The site on this target, an AraC-type arabinose-binding/dimerisation domain-containing protein from Bacillales, posed a problem of mixed chemistry. Positive and negative side chains lay close together on its strands and loops, alongside exposed backbone and a small nonpolar patch. An antibody had to cover the patch while finding suitable partners for the polar groups around it.

Target sequence: METKETPNVLDEKVKNSAAVLQMANAKVMNIQLRKGESIPEHHADAEVVIVVRKGRVQFTSEGETLEATPENVLHLAPMEKHQLLAAEDSDLLVFQIKA

Starting antibody Fv: VH: QVQLQQSGADLVRPGASVKLSCTASGFPITMDEIHWVKQRPEQGLEWIGRINPGTGDTKYAPKFQDKATLTADTSSNTAYLQLSSLTSEDTAVYYCGRGHYISSWGQGTTLTVSS VL: DIVMTQSQKLMSTSVGDRVSITCKASQIVKDNVAWYQQKPGQSPKPLIYLASTRNTGVPDRFTGSGSGTDFTLTINNVQSDDLADYFCLQYYSYPYTFGAGTKLELK

Predicted structure:
């Protein structure tokens, strides 16, 4: 078993994206955003699961918008385009899982 | 500290082309959306389009589809707006901006197309 | 294209007043509305996004409200520094569209 560090860098950067773990069929990313920062529309060739550790982020996919918070989990289907906008300083784990 | 530094004012003749630049500091443009906006006193603010430099994807307002070309050079952290077949209608201030709702703006570039 | 209508082109006010600037979308844009302040010779300054969320550094006297199609920027206790043009933006769908603007000036 192992741990991977995901230190908060928002004192120095307005936003950051880093790979955390790579497994045979899954990848874990850490995304950190200052309030008002966004990640452009993109997609992944994988199931995407979003877990918010801190903050509040609006996800927009195909005209539909949902708010990701520490109290929910967001799922995106393969090739589903999505865009992120932080309503607060936020920290997310992004799980990309292939079948 | 996020900053967008645009190229200086330009004076061009009708029928020519021009390429306006927008250099980012404090963030990599590969993690952002770069938007371009036209402003004329009587016409207000008009969204031209945006580029996602990380993927190369572009979107244009229909009005600008045949007028504007958006490109980016990620190695210089610079986005570009090329305007073709210039007319007096293209005389304006052009802004670049970043973020999904355009959260930061460059200082603007004044383009004058002389008749 | 979604049309953003600011019905008030010019508003006259006094320091200390409360002013409400409206913006109406021709279609539902949910809360994907931003507000900008622009002074002569300057680029737009972001005030509000997500219809009601203040950008960092924006004073509490600026308040955004509304959802769907009807949006309001309210300025409480107007200061002389608030005299500017104010624009709404919908960023719900392409193409992005701005309102024509509302100029705030002293009586």
């Amino acid at each position: 078993m192992e741990t991977k560090e995901t230190p908060n860098v928002l004192d120095e950067k307005v936003k950051n994206s880093a790979a955390v773990l790579q497994m045979a069929n899954a990848k874990v990313m850490n995304i950190q955003l200052r309030k008002g920062e966004s990640i452009p529309e993109h997609h992944a060739d994988a199931e995407v699961v979003i877990v918010v550790r801190k903050g509040r982020v609006q996800f927009t996919s195909e005209g539909e918008t949902l708010e990701a918070t520490p109290e929910n989990v967001l799922h995106l289907a393969p090739m589903e385009k999505h865009q992120l906008l932080a309503a607060e300083d936020s920290d997310l784990l992004v799980f990309q899982i292939k079948a | 500290q996020v900053q967008l530094q645009q190229s200086g004012a330009d004076l061009v003749r009708p029928g020519a082309s021009v390429k306006l630049s927008c250099t980012a500091s404090g963030f990599p443009i590969t993690m952002d959306e770069i938007h371009w906006v036209k402003q004329r006193p009587e016409q207000g603010l008009e969204w031209i389009g945006r580029i996602n430099p990380g993927t190369g994807d572009t979107k244009y307002a229909p009005k600008f589809q045949d007028k504007a070309t958006l490109t980016a050079d990620t190695s210089s952290n610079t986005a570009y707006l090329q305007l073709s077949s210039l007319t007096s209608e293209d005389t304006a201030v052009y802004y670049c901006g970043r973020g999904h709702y355009i959260s930061s703006w460059g200082q603007g570039t004044t383009l004058t197309v002389s008749s | 294209d979604i049309v953003m209508t600011q019905s008030q082109k010019l508003m006259s006010t006094s320091v200390g007043d409360r002013v409400s600037i409206t913006c109406k979308a021709s279609q539902i844009v949910k809360d994907n509305v931003a507000w900008y302040q622009q002074k002569p010779g300057q680029s737009p300054k972001p005030l509000i996004y997500l219809a009601s969320t203040r950008n960092t550094g924006v004073p509490d006297r600026f308040t955004g409200s509304g959802s769907g199609t009807d949006f309001t920027l309210t300025i409480n206790n107007v200061q002389s520094d608030d005299l500017a043009d104010y624009f709404c933006l919908q960023y719900y769908s392409y193409p992005y569209t701005f309102g024509a603007g509302t100029k705030l000036e002293l009586k």

All structures and outcomes here were computed rather than measured, so the predicted effects on binding may be mistaken. HC and LC denote the antibody's heavy and light chains, each numbered sequentially rather than by an antibody scheme.

In the starting model, HC Asp32 and HC Arg98 formed salt bridges with target Lys15 and Glu37, respectively, while LC Tyr49, LC Leu50 and HC Tyr101 gathered around target Leu85. Each step mutated the parent sequence, meaning the best design up to that point, and was compared with it.

## Step 1: LC 30, 31, 49 and 91

What LC Lys30→His, Asp31→Gly, Tyr49→Leu and Tyr91→Arg did, basically, was reduce predicted binding sharply. The variant could not be placed reliably on the target, and the parent sequence stayed. Framework residue LC Tyr49 had rested on target Gly36 and Leu85 and hydrogen-bonded to the backbone of Gly36 and Ala86. Leucine lacks both its ring and its hydroxyl, a plausible cost, although the other three positions, which had only grazed the target, could also have mattered.

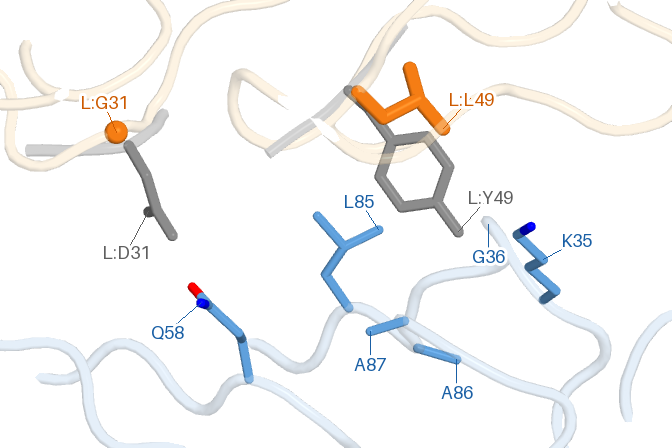
LC Tyr49→Leu and Asp31→Gly overlaid on the parent pose near target Gly36, Gln58 and Leu85, with old side chains gray, new ones orange and target residues blue. Each close-up shows one of several predicted models, with close polar atoms joined by dashes; the text counts only contacts that most of the models share.

## Step 2: HC 100 and LC 31, 53 and 92

With HC His100→Gln and LC Asp31→Thr, Thr53→Val and Tyr92→Phe, predicted binding weakened greatly. HC His100, in CDR-H3, had hydrogen-bonded to target Gln83 and, through its backbone, to Ser38. The three LC residues had been marginal contacts. No dependable complex emerged to show which mutation mattered, and none was kept.

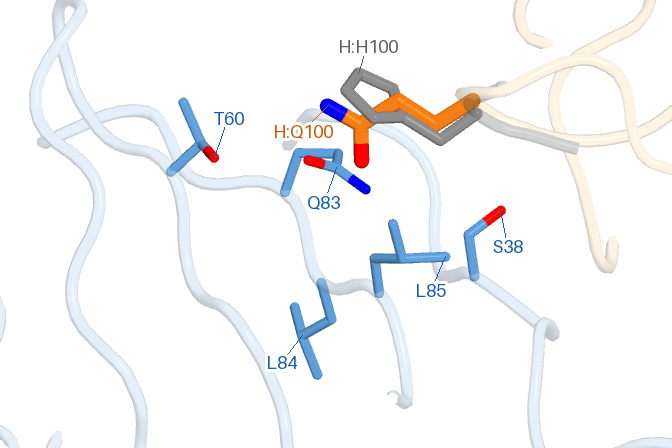
HC His100→Gln overlaid on the parent pose beside target Ser38, Gln83 and Leu85.

## Step 3: HC 26, 32 and 101 and LC 53

Modelled binding under HC Gly26→Tyr, Asp32→Asn and Tyr101→Phe, with LC Thr53→Ser, was severely impaired. The binding mode became uncertain, and the set was dropped. Asparagine resembles aspartate in shape but has no charge, so losing the salt bridge from HC 32 in CDR-H1 to target Lys15 was one possible cause.

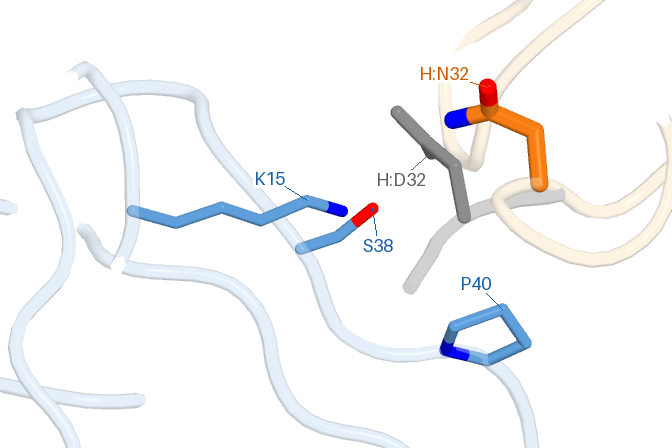
HC Asp32→Asn near target Lys15, Ser38 and Pro40.

## Step 4: HC 26 and 33 and LC 49 and 92

What HC Gly26→Gln and Glu33→Asn did, together with LC Tyr49→Lys and Tyr92→Phe, was cut predicted binding heavily. They left no trustworthy pose and were discarded. HC Glu33 had lain against target Pro40. Lysine at LC 49 put a flexible, charged chain where a flat ring had been, near target Lys35, and may have suited that surface poorly.

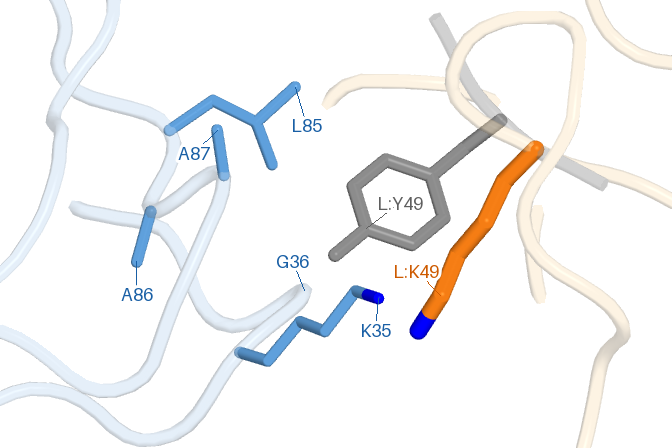
LC Tyr49→Lys beside target Lys35, Gly36 and Leu85.

## Step 5: HC 52

With HC Asn52→Gln, predicted binding held about steady. In CDR-H2, the asparagine had only brushed target Pro40 and Glu41, whereas glutamine, one carbon longer, settled against Pro40. Meanwhile LC Tyr49 lost its packing on target Leu85, perhaps offsetting the gain. The parent sequence was retained.

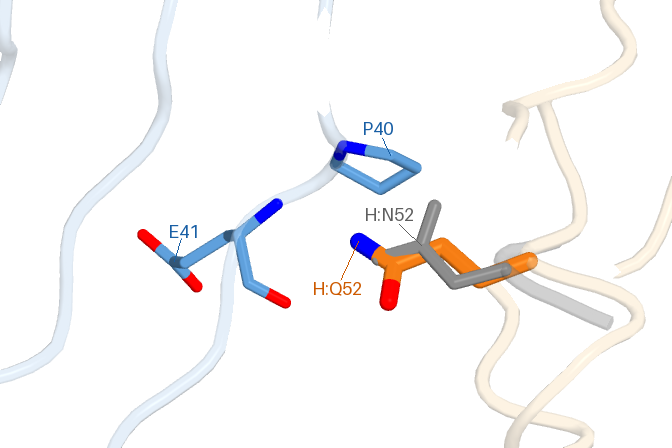
HC Asn52→Gln next to target Pro40 and Glu41.

## Step 6: HC 32, 52 and 98 and LC 50

Computed binding under HC Asp32→Trp, Asn52→Leu and Arg98→Lys, plus LC Leu50→Phe, was badly impaired. The set altered both residues that formed salt bridges to target Lys15 and Glu37, and enlarged one that touched target Leu85. Lost charge pairing or crowding could have been responsible, but the structure was too uncertain to tell. Nothing was carried forward.

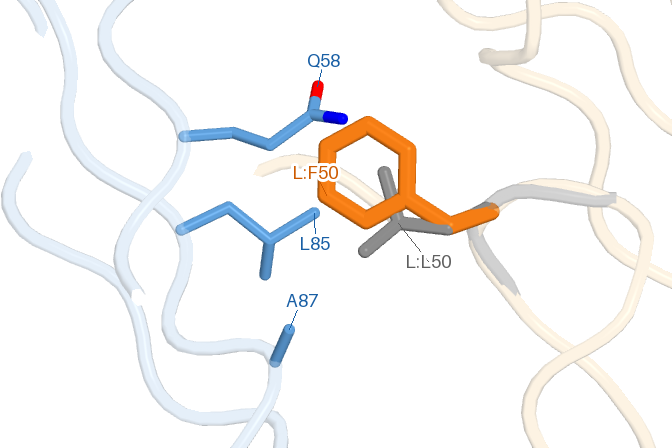
LC Leu50→Phe overlaid on the parent pose near target Gln58, Leu85 and Ala87.

## Step 7: LC 31

What LC Asp31→Asn did was lower predicted binding steeply. The aspartate, in CDR-L1, had scarcely reached target Gln58, and the variant found no clear position on the target. So faint a contact did not explain so large a loss. The parent sequence stayed.

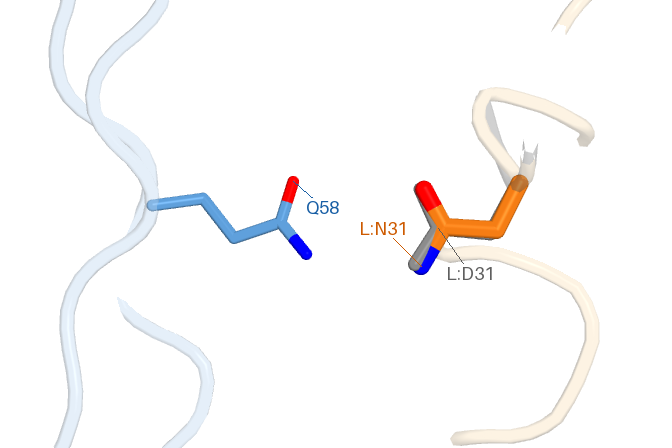
LC Asp31→Asn overlaid on the parent pose beside target Gln58.

## Step 8: HC 30 and LC 31

With HC Thr30→Ala and LC Asp31→Asn, predicted binding improved, and the pair entered the parent sequence. LC Asn31 now hydrogen-bonded to target Gln58, a natural pairing because amides can both donate and accept. LC Tyr49 also gained packing and a hydrogen bond to the backbone at target Ala87.

Only HC Thr30→Ala separated this variant from the previous one, yet neither threonine nor alanine made a steady target contact. An indirect effect on CDR-H1 was possible, but the contacts did not show one.

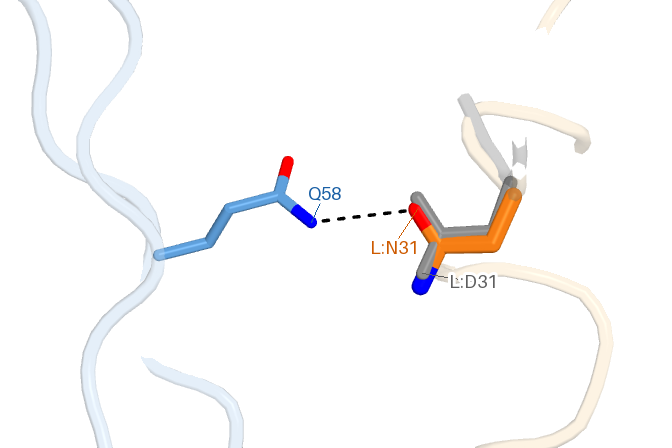
LC Asp31→Asn beside target Gln58.

## Step 9: HC 100

Predicted binding under HC His100→Gln alone was strongly impaired, and the mutation was not kept. No reliable pose remained. The histidine had packed and hydrogen-bonded against target Gln83, and in this background a more flexible glutamine apparently could not stand in for its ring.

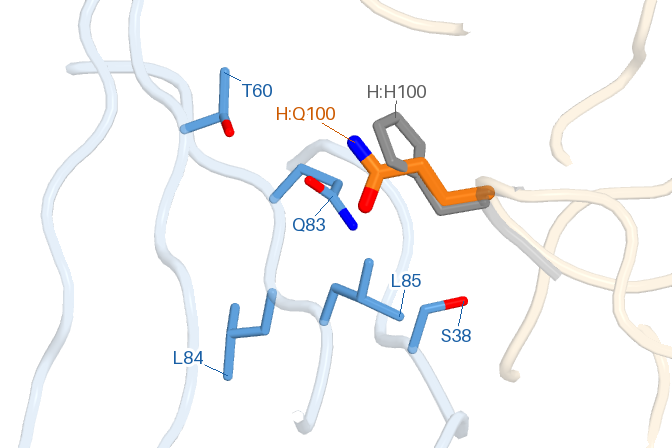
HC His100→Gln overlaid on the parent pose near target Ser38, Gln83 and Leu84.

## Step 10: HC 55

What HC Thr55→Asn did was reduce expected binding drastically, leaving the arrangement of the complex unresolved. This CDR-H2 threonine had made no lasting contact with the target, so the interface offered no explanation. Threonine stayed.

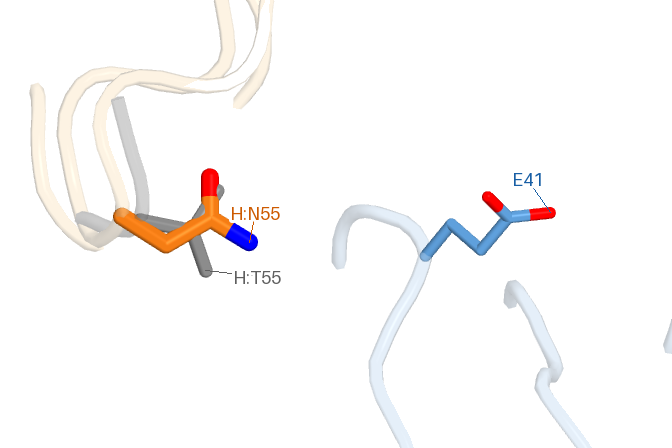
HC Thr55→Asn overlaid on the parent pose near target Glu41.

## Step 11: HC 52, 98 and 103 and LC 91

With HC Asn52→Asp, Arg98→Leu and Ser103→Val, and LC Tyr91→Ser, modelled binding fell far below that of the parent sequence, which was retained. Without a credible pose, several causes remained possible. Leucine could not replace the salt bridge from HC Arg98 to target Glu37, serine removed the LC ring that had lain on target Leu85, and aspartate brought negative charge near target Glu41.

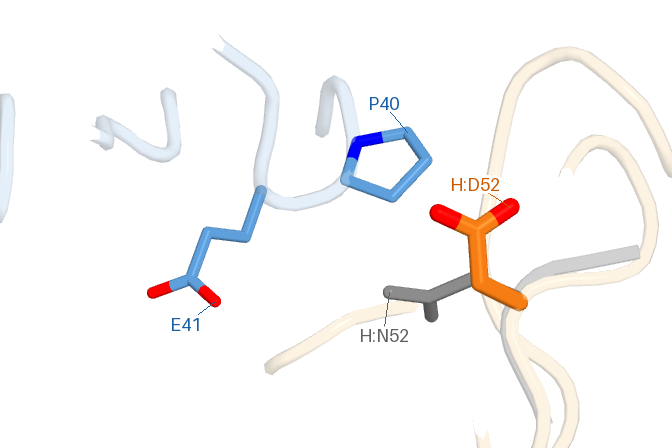
HC Asn52→Asp overlaid on the parent pose beside target Pro40 and Glu41.

## Step 12: HC 32

Predicted binding under HC Asp32→Trp was greatly impaired, and the variant, which had no well-defined pose, was dropped. The aspartate had paired with target Lys15, despite lying near the like charge of target Glu37. Tryptophan removed both the attraction and the repulsion while adding bulk. The result suggested that the salt bridge, the compact size or both were worth more than relief of that repulsion.

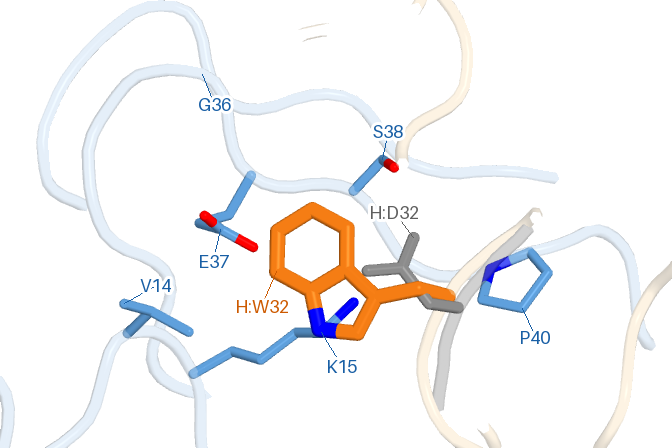
HC Asp32→Trp overlaid on the parent pose among target Lys15, Glu37 and Pro40.

## Step 13: HC 30, 100 and 103 and LC 53

What HC Ala30→Ser, His100→Gln and Ser103→Asn did, along with LC Thr53→Val, was weaken predicted binding severely. No convincing complex formed in the model, and all were discarded. HC Ser103 and LC Thr53 had only skimmed the target. Since HC His100→Gln alone had been similarly costly on this parent sequence, the step said little about its companions.

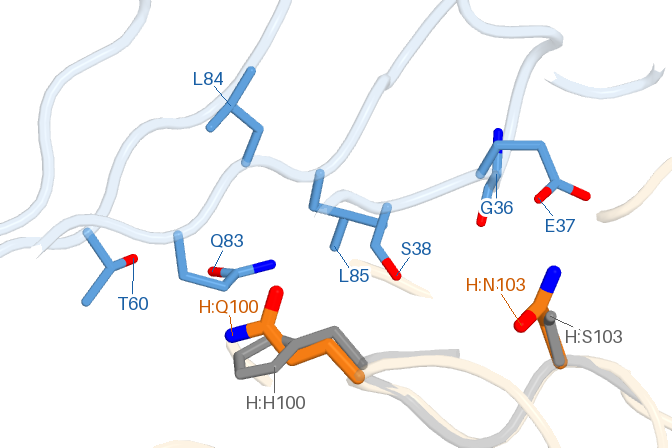
HC His100→Gln and Ser103→Asn overlaid on the parent pose near target Gly36, Ser38 and Gln83.

## Step 14: LC 53

With LC Thr53→Glu, predicted binding improved, and the mutation joined the parent sequence. The CDR-L2 threonine had hardly touched target Lys35 and Ala87. Glutamate packed against Ala87 and formed salt bridges with target Lys35 and Arg56, while LC Asn32 gained a hydrogen bond to target Gln58. A longer, negative side chain seemed well matched to these two positive neighbours.

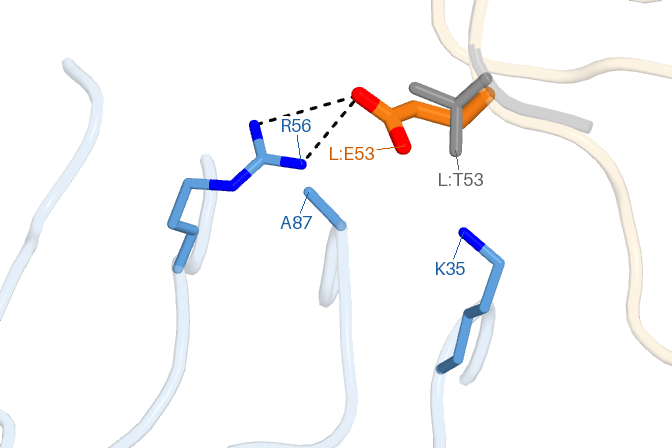
LC Thr53→Glu with target Lys35, Arg56 and Ala87.

## Step 15: HC 28, 52, 54 and 100

Computed binding under HC Pro28→Asp, Asn52→Gln, Gly54→Glu and His100→Gln was improved, and all four were carried forward. HC Gln100 preserved the backbone hydrogen bond to target Ser38 and the packing on Gln83, and also reached target Leu85 and hydrogen-bonded to the Leu84 backbone. HC Gln52 rested on target Pro40, while the new acids made no steady contacts. LC Tyr49 lost its hydrogen bond to target Ala87.

No single mutation could take the credit. Because HC His100→Gln had been costly alone, its effect apparently depended on the surrounding sequence.

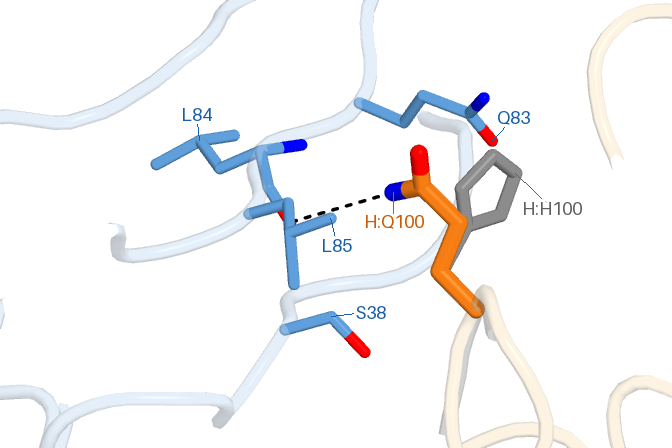
HC His100→Gln among target Ser38, Gln83, Leu84 and Leu85.

## Step 16: HC 101 and 103 and LC 49 and 92

What HC Tyr101→Ala and Ser103→Asn did, combined with LC Tyr49→Phe and Tyr92→Phe, was boost predicted binding, and this variant became the parent sequence. LC Phe49 gave up the hydrogen bonds to the backbone of target Gly36 and Ala86 but still covered Lys35, Gly36, Leu85 and Ala87. HC Ala101 largely withdrew from target Gly36 and Leu85, while HC Asn103 hydrogen-bonded to the Gly36 backbone. LC Phe92 remained peripheral, and HC Gln100 lost its bond to target Leu84.

Asparagine may have taken over a polar role from the lost LC 49 hydroxyl, although the mutations were not separated.

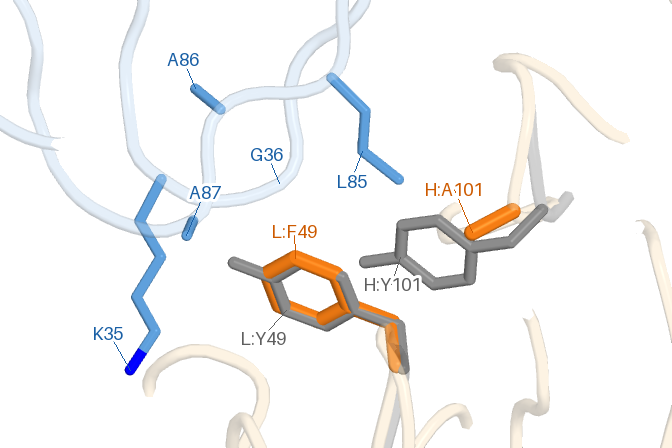
LC Tyr49→Phe and HC Tyr101→Ala around target Gly36, Leu85 and Ala87.

## Step 17: HC 32 and 100 and LC 31 and 53

With HC Asp32→Tyr and Gln100→Leu, and LC Asn31→Thr and Glu53→Gly, predicted binding weakened greatly, so the parent sequence stayed. HC Tyr32 hydrogen-bonded to target Glu37 but could not form the salt bridge to Lys15, and LC Gly53 lost both the bridge to target Arg56 and the packing on Ala87. HC Leu100 kept the backbone bond to target Ser38 but left Leu85, while LC Thr31 still bonded to target Gln58. The missing charge pairs were a likely cause, despite the relief of repulsion around target Lys15 and Glu37.

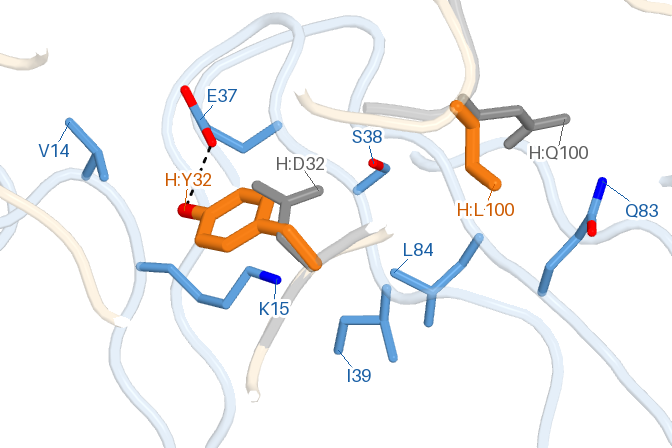
HC Gln100→Leu and Asp32→Tyr near target Lys15, Glu37, Ser38 and Gln83.

## Step 18: HC 32

Predicted binding under HC Asp32→Gly was impaired, and aspartate was retained. Glycine lost the salt bridge and only grazed target Lys15 and Pro40. New hydrogen bonds from HC Gln100 to target Gln83 and the Leu84 backbone did not compensate. As glycine added no bulk, the result suggested that the aspartate itself was useful.

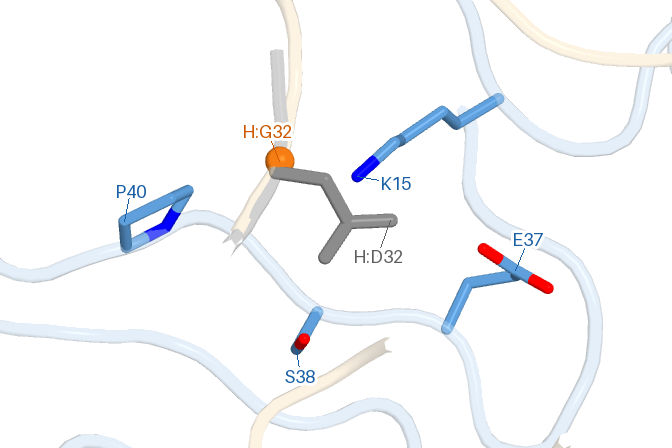
HC Asp32→Gly near target Lys15, Glu37 and Pro40.

## What the predictions favored

The best design came from step 16, with a confidently modelled interface and far better predicted binding than the start. It carried HC Pro28→Asp, Thr30→Ala, Asn52→Gln, Gly54→Glu, His100→Gln, Tyr101→Ala and Ser103→Asn, and LC Asp31→Asn, Tyr49→Phe, Thr53→Glu and Tyr92→Phe.

Final sequence: VH: QVQLQQSGADLVRPGASVKLSCTASGFDIAMDEIHWVKQRPEQGLEWIGRIQPETGDTKYAPKFQDKATLTADTSSNTAYLQLSSLTSEDTAVYYCGRGQAINSWGQGTTLTVSS VL: DIVMTQSQKLMSTSVGDRVSITCKASQIVKNNVAWYQQKPGQSPKPLIFLASERNTGVPDRFTGSGSGTDFTLTINNVQSDDLADYFCLQYFSYPYTFGAGTKLELK

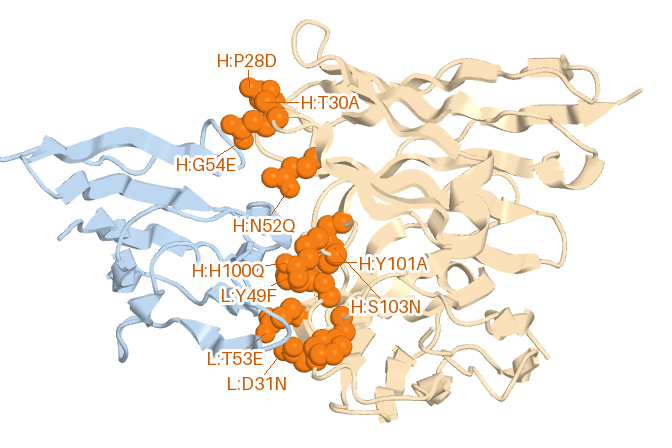
The final complex, with the target pale blue, the antibody pale orange and side chains that differ from the start as orange spheres.

The predictions favored acids facing the target's positive residues: aspartate at HC 32 for Lys15 and glutamate at LC 53 for Arg56. Single mutations supported both choices. HC Arg98 and LC Lys30 supplied the opposite pairing, with target Glu37 and Glu64, although neither was tested alone.

Around target Leu85 and Ala87, the favored design offered nonpolar cover from LC Phe49, Leu50 and Tyr91, with the hydroxyl at LC 49 dispensable in that setting. Neutral amides served the polar surface: LC Asn31 and Asn32 at target Gln58, HC Asn103 at Gly36, HC Gln52 at Pro40 and Glu41, and HC Gln100 at Gln83. Backbone hydrogen bonds from HC Met31, HC Gln100 and LC Arg54 held target Lys15, Ser38 and Lys35, respectively.

The predictions argued against removing the acid at HC 32 and, less directly, against losing the ring at LC 49 or the arginine at HC 98. They also discouraged judging a mutation outside its context, since LC Asn31 and HC Gln100 were each costly alone yet belonged to the best combination.